The target was ferrous iron transport protein A from Bacillota, possibly a single domain of it.

Target sequence: MEVLTLRDAKIGESYRVKRISGQGAVKRRIMDMGLTKNAGFTVVKVAPLGDPVQIHLRGYQLSLRKQDAEMVQIEPIDASEIEDN

Starting minibinder sequence: GELYELALLLRSFAGAPGIDLTAEFAINEDGEPLAKAIIYSKRLGEKVVLQIWIQDGEFILSQKTPERTRIFEFKTIREVKEFIREVIKEWQ

Backbone model:
């Protein structure tokens, strides 16, 4: 079954992190940004070619390159399910 | 183990018509086992990298092409084997 990743996330929709598929330094960097399992976020902007993806997470904004976004598996959630910072 | 078995299955396709394939059983940067294959399709003129590991009790497969990486999850090794055979057939 193909899984949904942050690369394919839609502007204005909310998601939570299911898992990080990357390895080593890439995985650590993504997790250090706060994209850890169950972290909730909203997609703010997606550039025309899908790179970068900008999200709102825990009161701050992050931009990810598509290569990193492909490593973040996500699940759709309602915005009301996101915990406030 | 199971990932070694999958690496052997991938390697078994090395002589398949229409593709060039290498496969290995490896240990990733986190010290965890992984099966990896690099497949070049002569018909499509493209390369795909498959990597398979176990995470959270499931088989995870990443399929990296020049366009993008796609991620798949499977509950059983049988499902992974079936998917591998389909990928090989598609790329021949």
């Amino acid at each position: 079954m193909e899984v949904l990743t942050l690369r394919d996330a839609k502007i204005g929709e909310s998601y939570r992190v299911k898992r990080i598929s990357g390895q080593g330094a890439v995985k650590r960097r993504i997790m250090d940004m706060g994209l850890t399992k169950n972290a909730g976020f909203t997609v703010v902007k997606v550039a025309p070619l899908g790179d970068p993806v900008q999200i709102h997470l825990r009161g701050y904004q992050l931009s990810l390159r598509k290569q990193d976004a492909e490593m973040v598996q996500i699940e759709p959630i309602d915005a009301s399910e996101i915990e406030d910072n | 183990g199971e990932l070694y078995e999958l690496a052997l299955l991938l390697r078994s396709f090395a002589g398949a018509p229409g593709i060039d394939l290498t496969a290995e059983f490896a240990i990733n940067e986190d010290g965890e086992p992984l099966a990896k294959a690099i497949i070049y399709s002569k018909r499509l003129g493209e390369k795909v990298v498959l990597q398979i590991w176990i995470q959270d009790g499931e088989f995870i497969l990443s399929q990296k092409t020049p366009e993008r990486t796609r991620i798949f999850e499977f509950k059983t090794i049988r499902e992974v084997k079936e998917f591998i055979r389909e990928v090989i057939k598609e790329w021949q």

All structures and effects were computed rather than measured, each effect reflecting how favorably a predicted interface was rated.

Candidate 1 carried Phe72Trp, in binder strand 5, where the phenylalanine packed against target Met1 and Glu2. The mutation was predicted to be neutral, and the starting design was retained. Tryptophan touched the same residues, while binder Arg70 stopped packing against target Glu2. The larger ring apparently offered no net advantage here.

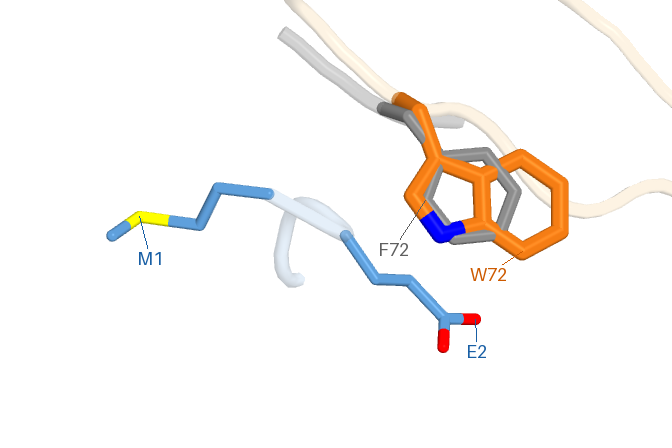
Phe72Trp beside target Met1 and Glu2, with the old side chain in gray, the new one in orange and target residues in blue. Each close-up shows one of several predicted models, with close polar atoms joined by dashes; some don't hold up in repeat predictions, and the text doesn't count them.

Candidate 2 introduced Phe74Trp further along that strand, where the original ring only grazed target Met1. Predicted affinity rose, making this the best design so far. Tryptophan also just brushed Met1, and binder Glu58 lost its salt bridge to target Arg19. These contacts did not explain the gain, which may have come from packing within the binder.

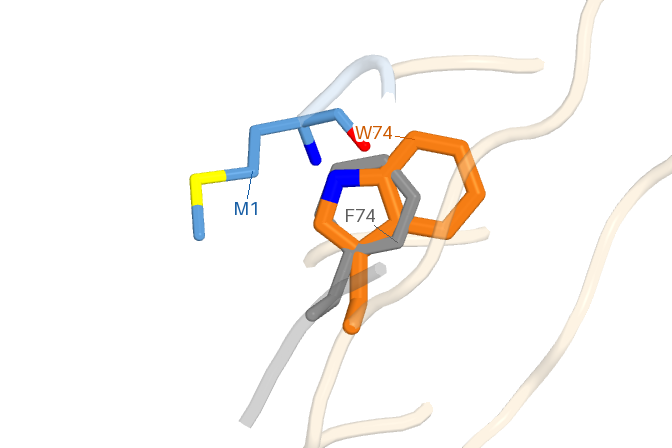
Phe74Trp near target Met1.

Candidate 3 added Gln55Glu/Ile71Phe. In strand 3, Gln55 had packed against target Arg19 and hydrogen-bonded to the backbone of target Ile20; in strand 5, Ile71 had paired its backbone with target Val3 and packed against Val3 and Thr5. The pair was predicted to stabilize the complex and was carried forward. Glu55 formed a salt bridge with Arg19, while Phe71 kept the isoleucine's contacts and also reached target Ser21, Met71 and Gln73. Among other shifts, binder Asp56 gained a salt bridge to target Lys37, and the backbone of binder Glu67 a hydrogen bond to target Arg7. Charge pairing and broader packing could both have contributed.

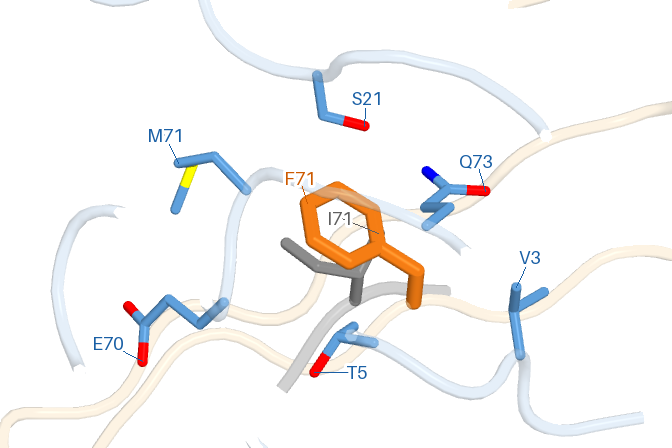
Ile71Phe among target Val3, Thr5, Ser21, Glu70, Met71 and Gln73.

In candidate 4, Ile60Met replaced a strand 4 residue that packed against target Arg19. The result was a predicted loss, so isoleucine stayed. Methionine still touched Arg19, but binder Asp56 parted from target Lys37, and binder Phe71 from target Thr5 and Gln73. A branched, less flexible side chain may have supported these contacts better.

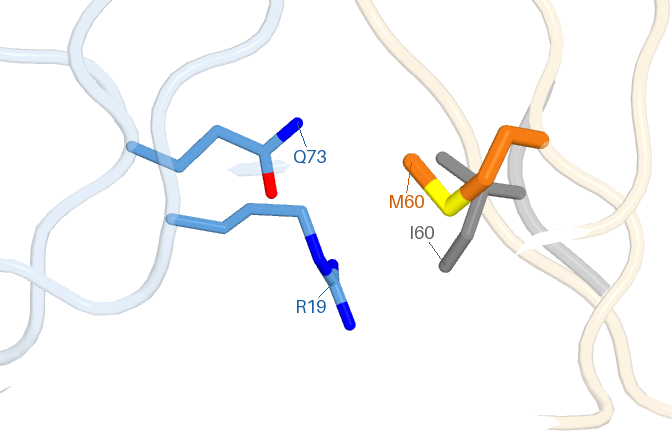
Ile60Met beside target Arg19 and Gln73.

Candidate 5 carried Ala16Glu, at a loop position with no persistent target contact. It was predicted to be harmless but no better, and was not adopted. Glutamate likewise stayed clear of the target, which probably explained the tolerance, although the backbone hydrogen bond from binder Glu67 to target Arg7 disappeared.

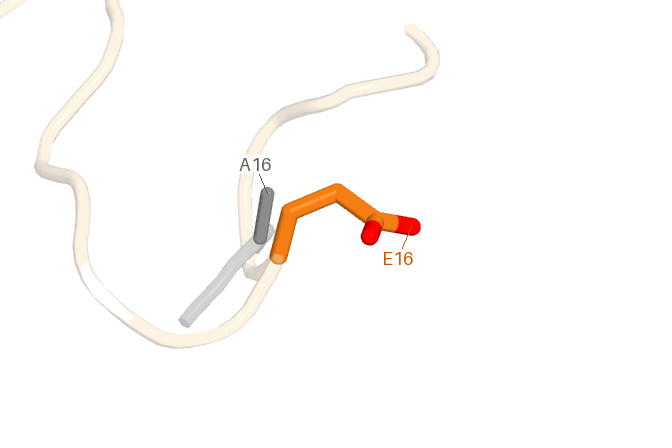
Ala16Glu, with no target residue close enough to be shown.

Candidate 6 revisited Phe72Trp, now alongside Glu55, Phe71 and Trp74, with the phenylalanine still resting against target Met1 and Glu2. This time the mutation was predicted to be beneficial, and it joined the best design so far. Tryptophan had the same partners, so contacts alone did not account for the difference from candidate 1. The new aromatic residues nearby may have positioned its ring more favorably.

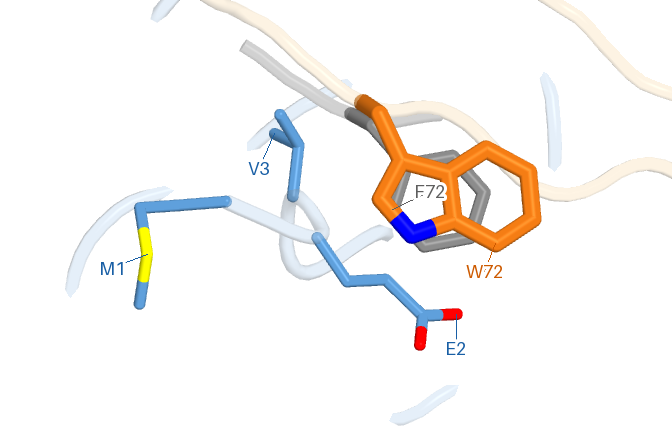
Phe72Trp beside target Met1, Glu2 and Val3.

Candidate 7 combined Leu34Asn/Arg68Trp. Leu34, in strand 2, lay at the edge of contact with target Gln23. Arg68, in strand 5, formed a salt bridge with target Asp8 and packed against target Arg7 despite their like charges. Predicted affinity fell sharply, and both mutations were discarded. Asn34 had no lasting contact, and Trp68 only skimmed target Arg7 and Glu70. Loss of the Asp8 salt bridge was a plausible cause, though the polar replacement for leucine could also have disturbed the binder's fold.

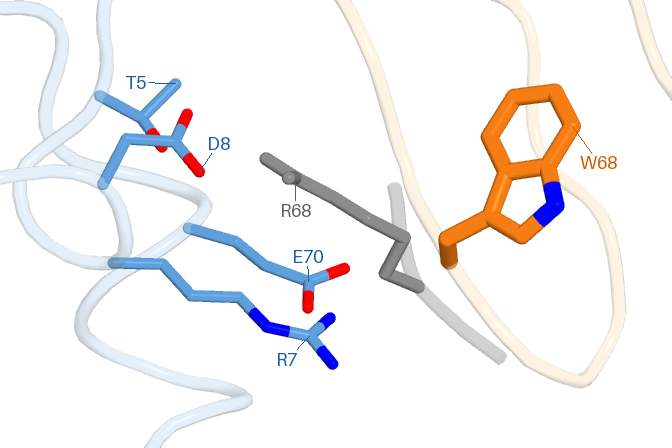
Arg68Trp near target Thr5, Arg7, Asp8 and Glu70.

Candidate 8 made the mutation Phe71Thr, at the ring spanning target Val3, Thr5, Ser21, Met71 and Gln73. It was predicted to destabilize the complex and was set aside. Threonine preserved the backbone pairing but packed only against Val3. Binder Trp53 regained contact with target Ser21, and binder Asp56 its salt bridge to target Arg19, yet these apparently could not make up for a side chain too small to cover the patch.

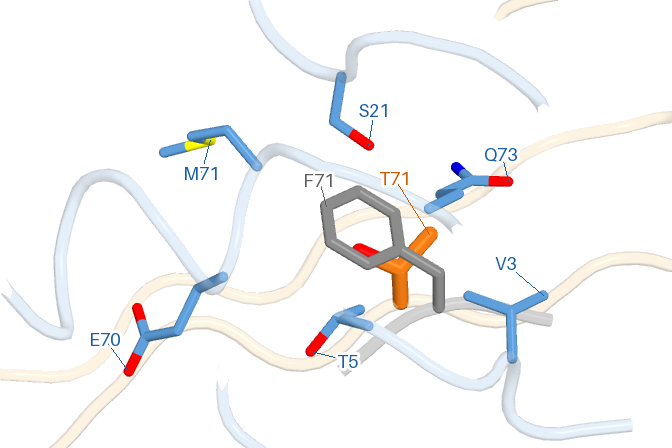
Phe71Thr among target Val3, Thr5, Ser21, Glu70, Met71 and Gln73.

Candidate 9 brought together Asn28Asp/Glu29Asp/Glu58Leu. Asn28 in strand 1 packed against target Gln23, the loop residue Glu29 lay against target Gly24, and Glu58 in strand 4 no longer had a stable target partner. The combination gave a predicted gain and became the best design so far. Asp28 made no persistent contact, Asp29 grazed Gln23 and Gly24, and Leu58 lightly touched target Arg19. Binder Asp56 formed a salt bridge with Arg19, and binder Arg68 a hydrogen bond with target Thr5. The benefit may therefore have been indirect, and no single mutation could be credited.

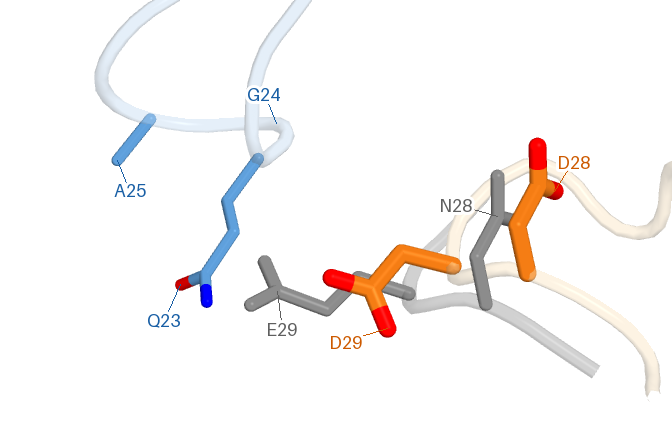
Asn28Asp and Glu29Asp near target Gln23, Gly24 and Ala25.

In candidate 10, Arg70Asn altered the strand 5 residue that formed a salt bridge with target Glu2. The mutation was predicted to be strongly deleterious and was rejected. Asparagine scarcely reached Glu2. With no other contact changing, the position appeared to need the length and positive charge of arginine.

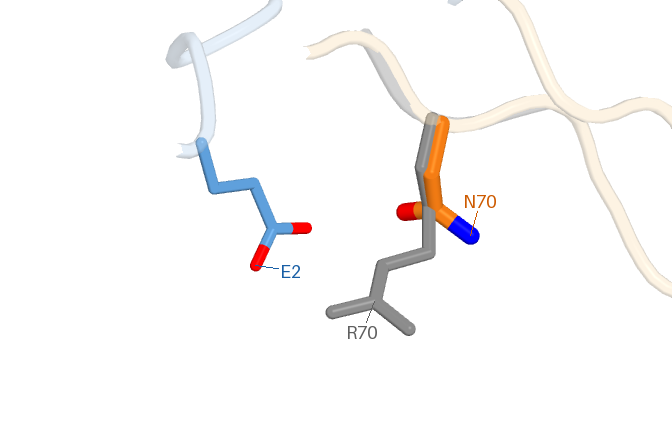
Arg70Asn beside target Glu2.

Candidate 11 placed Ile60Pro where isoleucine leaned on target Arg19. A large predicted loss followed, and isoleucine was kept. Proline had no steady target contact; binder Asp56 lost its salt bridges to target Arg19 and Lys37, while binder Glu55 traded packing on Arg19 for a salt bridge. Lacking a backbone amide hydrogen, proline probably distorted strand 4 and the adjoining loop.

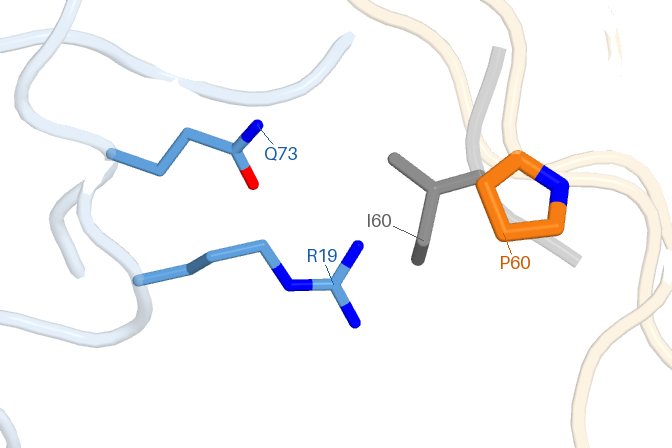
Ile60Pro beside target Arg19 and Gln73.

Candidate 12 carried Asp30Tyr/Glu55Leu/Asp56Gln. The loop residue Asp30 lightly touched target Lys27, Glu55 packed against target Arg19, and Asp56 formed salt bridges with target Arg19 and Lys37. Together the mutations were predicted to destabilize the complex greatly, and none was retained. Tyr30 packed against Lys27 and hydrogen-bonded to the backbone of target Gly24, but Leu55 lost contact and Gln56 only brushed Lys37. Removing acidic groups from beside this basic surface likely outweighed anything the tyrosine added.

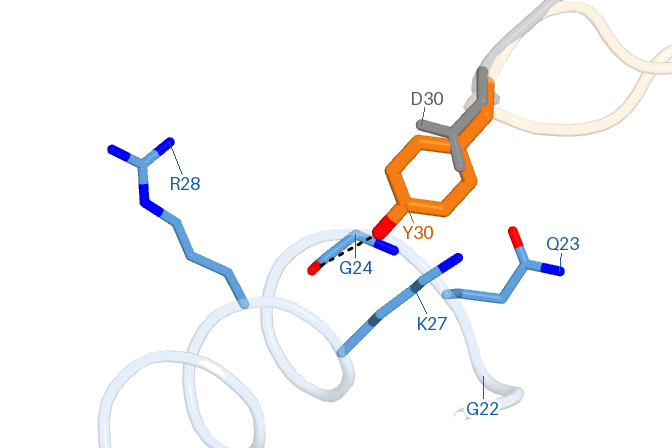
Asp30Tyr near target Gly22, Gln23, Gly24, Lys27 and Arg28.

Candidate 13 introduced Phe71Trp, where phenylalanine then packed against target Val3, Thr5, Ser21 and Gln73. Predicted affinity dropped steeply, so phenylalanine remained. Tryptophan kept those contacts and the backbone pairing, reached target Met71 and hydrogen-bonded to the backbone of target Glu70. Binder Glu55 gained a salt bridge to target Arg19, while binder Arg68 lost its hydrogen bond to target Thr5. The added contacts did not explain the result; the bulkier ring may have strained a site better matched to phenylalanine.

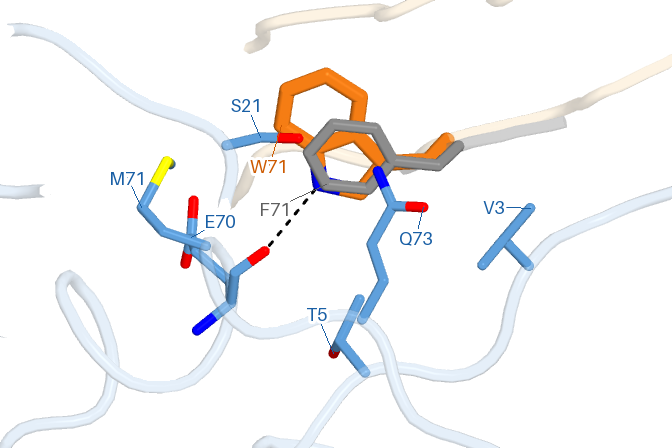
Phe71Trp among target Val3, Thr5, Ser21, Glu70, Met71 and Gln73.

In candidate 14, Trp74Leu replaced the ring that grazed target Met1. This was predicted to be harmful and was not carried forward. Leucine made the same marginal contact, leaving no clear explanation at the interface. Since tryptophan had also outperformed phenylalanine, a large ring may have helped to support this part of strand 5.

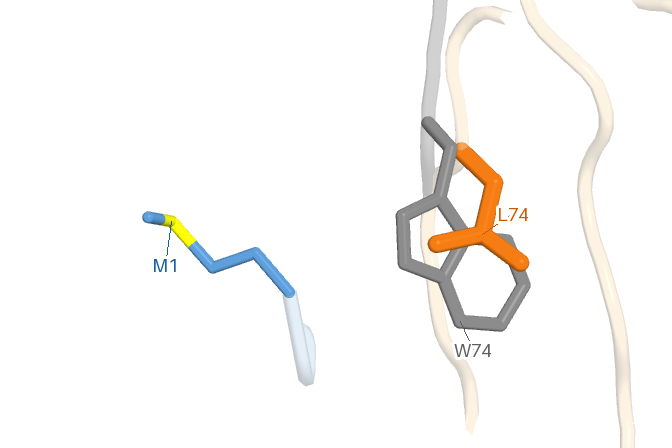
Trp74Leu near target Met1.

Candidate 15 combined Glu67Asp/Arg68Asn/Glu73Leu. The backbone of the loop residue Glu67 hydrogen-bonded to target Arg7, and Arg68 engaged target Thr5, Arg7 and Asp8. Glu73, in strand 5, paired its backbone with target Met1, packed against target Val3 and formed salt bridges with target Lys18 and Arg19. The set was predicted to be severely deleterious and was dropped. No reliable binding arrangement emerged, so new contacts could not be assigned. Losing charged anchors at both ends of the strand was a likely reason.

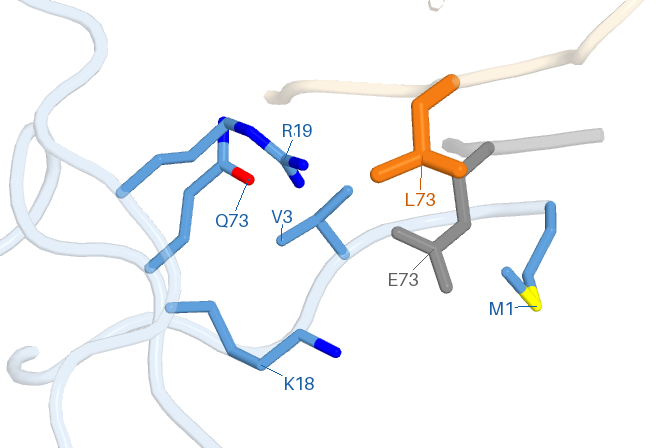
Glu73Leu with target Met1, Val3, Lys18, Arg19 and Gln73.

Candidate 16 carried Asp29Ser/Thr69Arg/Trp74Met. Asp29 skimmed target Gln23 and Gly24, and Trp74 skimmed target Met1. Thr69, in strand 5, hydrogen-bonded to target Glu70 through both backbone and side chain, and packed against target Glu70 and Met71. Predicted affinity fell, leaving the best design so far unchanged. Ser29 and Met74 kept the light contacts, but Arg69 lost the side-chain hydrogen bond. Binder Lys64 gained a salt bridge to Glu70, while binder Arg68 lost its bond to target Thr5 and its packing on target Arg7. Either this rearrangement or removal of the tryptophan could have been responsible.

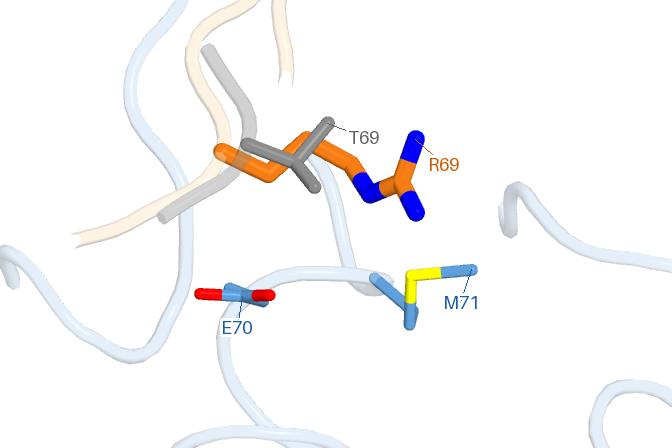
Thr69Arg beside target Glu70 and Met71.

Candidate 17 introduced Arg68His/Glu73Met, at the residues that formed salt bridges with target Asp8 and with target Lys18 and Arg19, respectively. The predicted loss was large, and neither mutation was kept. The binder could not be placed on the target with confidence. Histidine is shorter than arginine and mostly uncharged, and methionine is neutral, so both probably failed to replace the ion pairs, though their separate effects were unresolved.

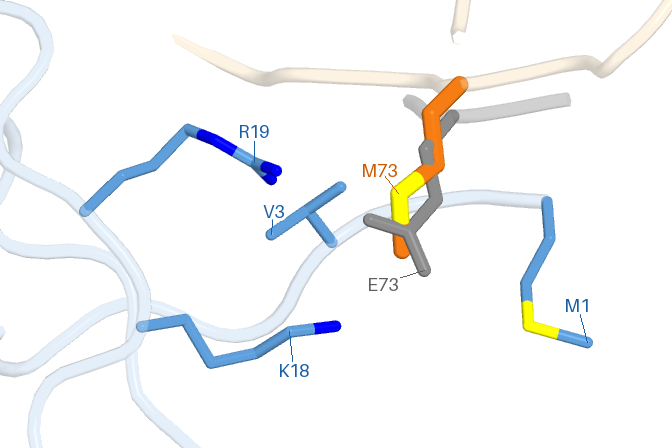
Glu73Met with target Met1, Val3, Lys18 and Arg19.

Candidate 18 carried Asp29His, in the loop that lightly touched target Gln23 and Gly24. Predicted affinity was essentially unchanged, and aspartate was retained. Histidine made no persistent contact, suggesting that this peripheral side chain contributed little.

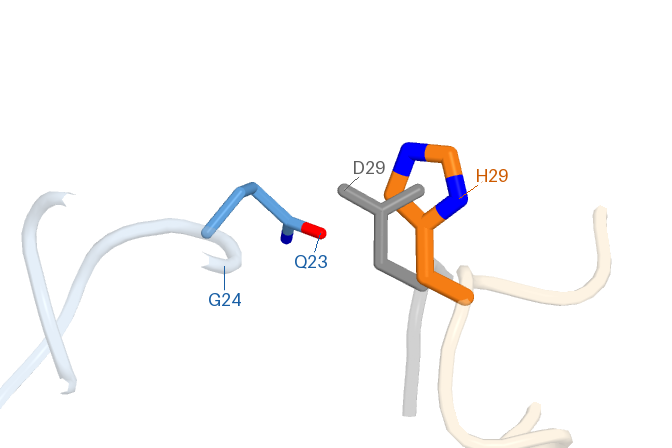
Asp29His near target Gln23 and Gly24.

The best design overall was candidate 9, which carried Asn28Asp/Glu29Asp/Gln55Glu/Glu58Leu/Ile71Phe/Phe72Trp/Phe74Trp. Its interface was modelled with confidence, and its predicted affinity was far above that of the starting design.

Final sequence: GELYELALLLRSFAGAPGIDLTAEFAIDDDGEPLAKAIIYSKRLGEKVVLQIWIEDGLFILSQKTPERTRFWEWKTIREVKEFIREVIKEWQ

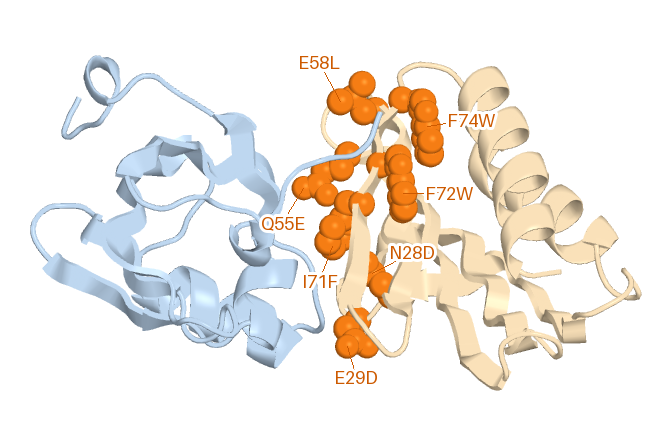
The final complex, with the target in pale blue, the binder in pale orange and side chains that differ from the start as orange spheres.

Overall, the predictions favored a binder whose strand 5 paired with the target's N-terminus, through backbone hydrogen bonds from binder positions 71 and 73 to target Val3 and Met1. Complementary charges lined this strand: Arg68 for target Asp8, Arg70 for target Glu2, and Glu73 for target Lys18 and Arg19, although only Arg70 was changed in isolation. Between them, Thr69 hydrogen-bonded to target Glu70, and position 71 favored phenylalanine over the patch around target Val3. Tryptophan was preferred at 74 and, in the later background, at 72. Beside the strand, the favored design presented acidic residues at 55 and 56 to the basic surface of target Arg19 and Lys37, with isoleucine at 60 against Arg19.

The predictions argued against removing these charges, putting a residue as small as threonine or as large as tryptophan at 71, placing methionine or especially proline at 60, and shrinking the side chain at 74. Loop positions 16 and 29 tolerated the single mutations tried, with no predicted benefit.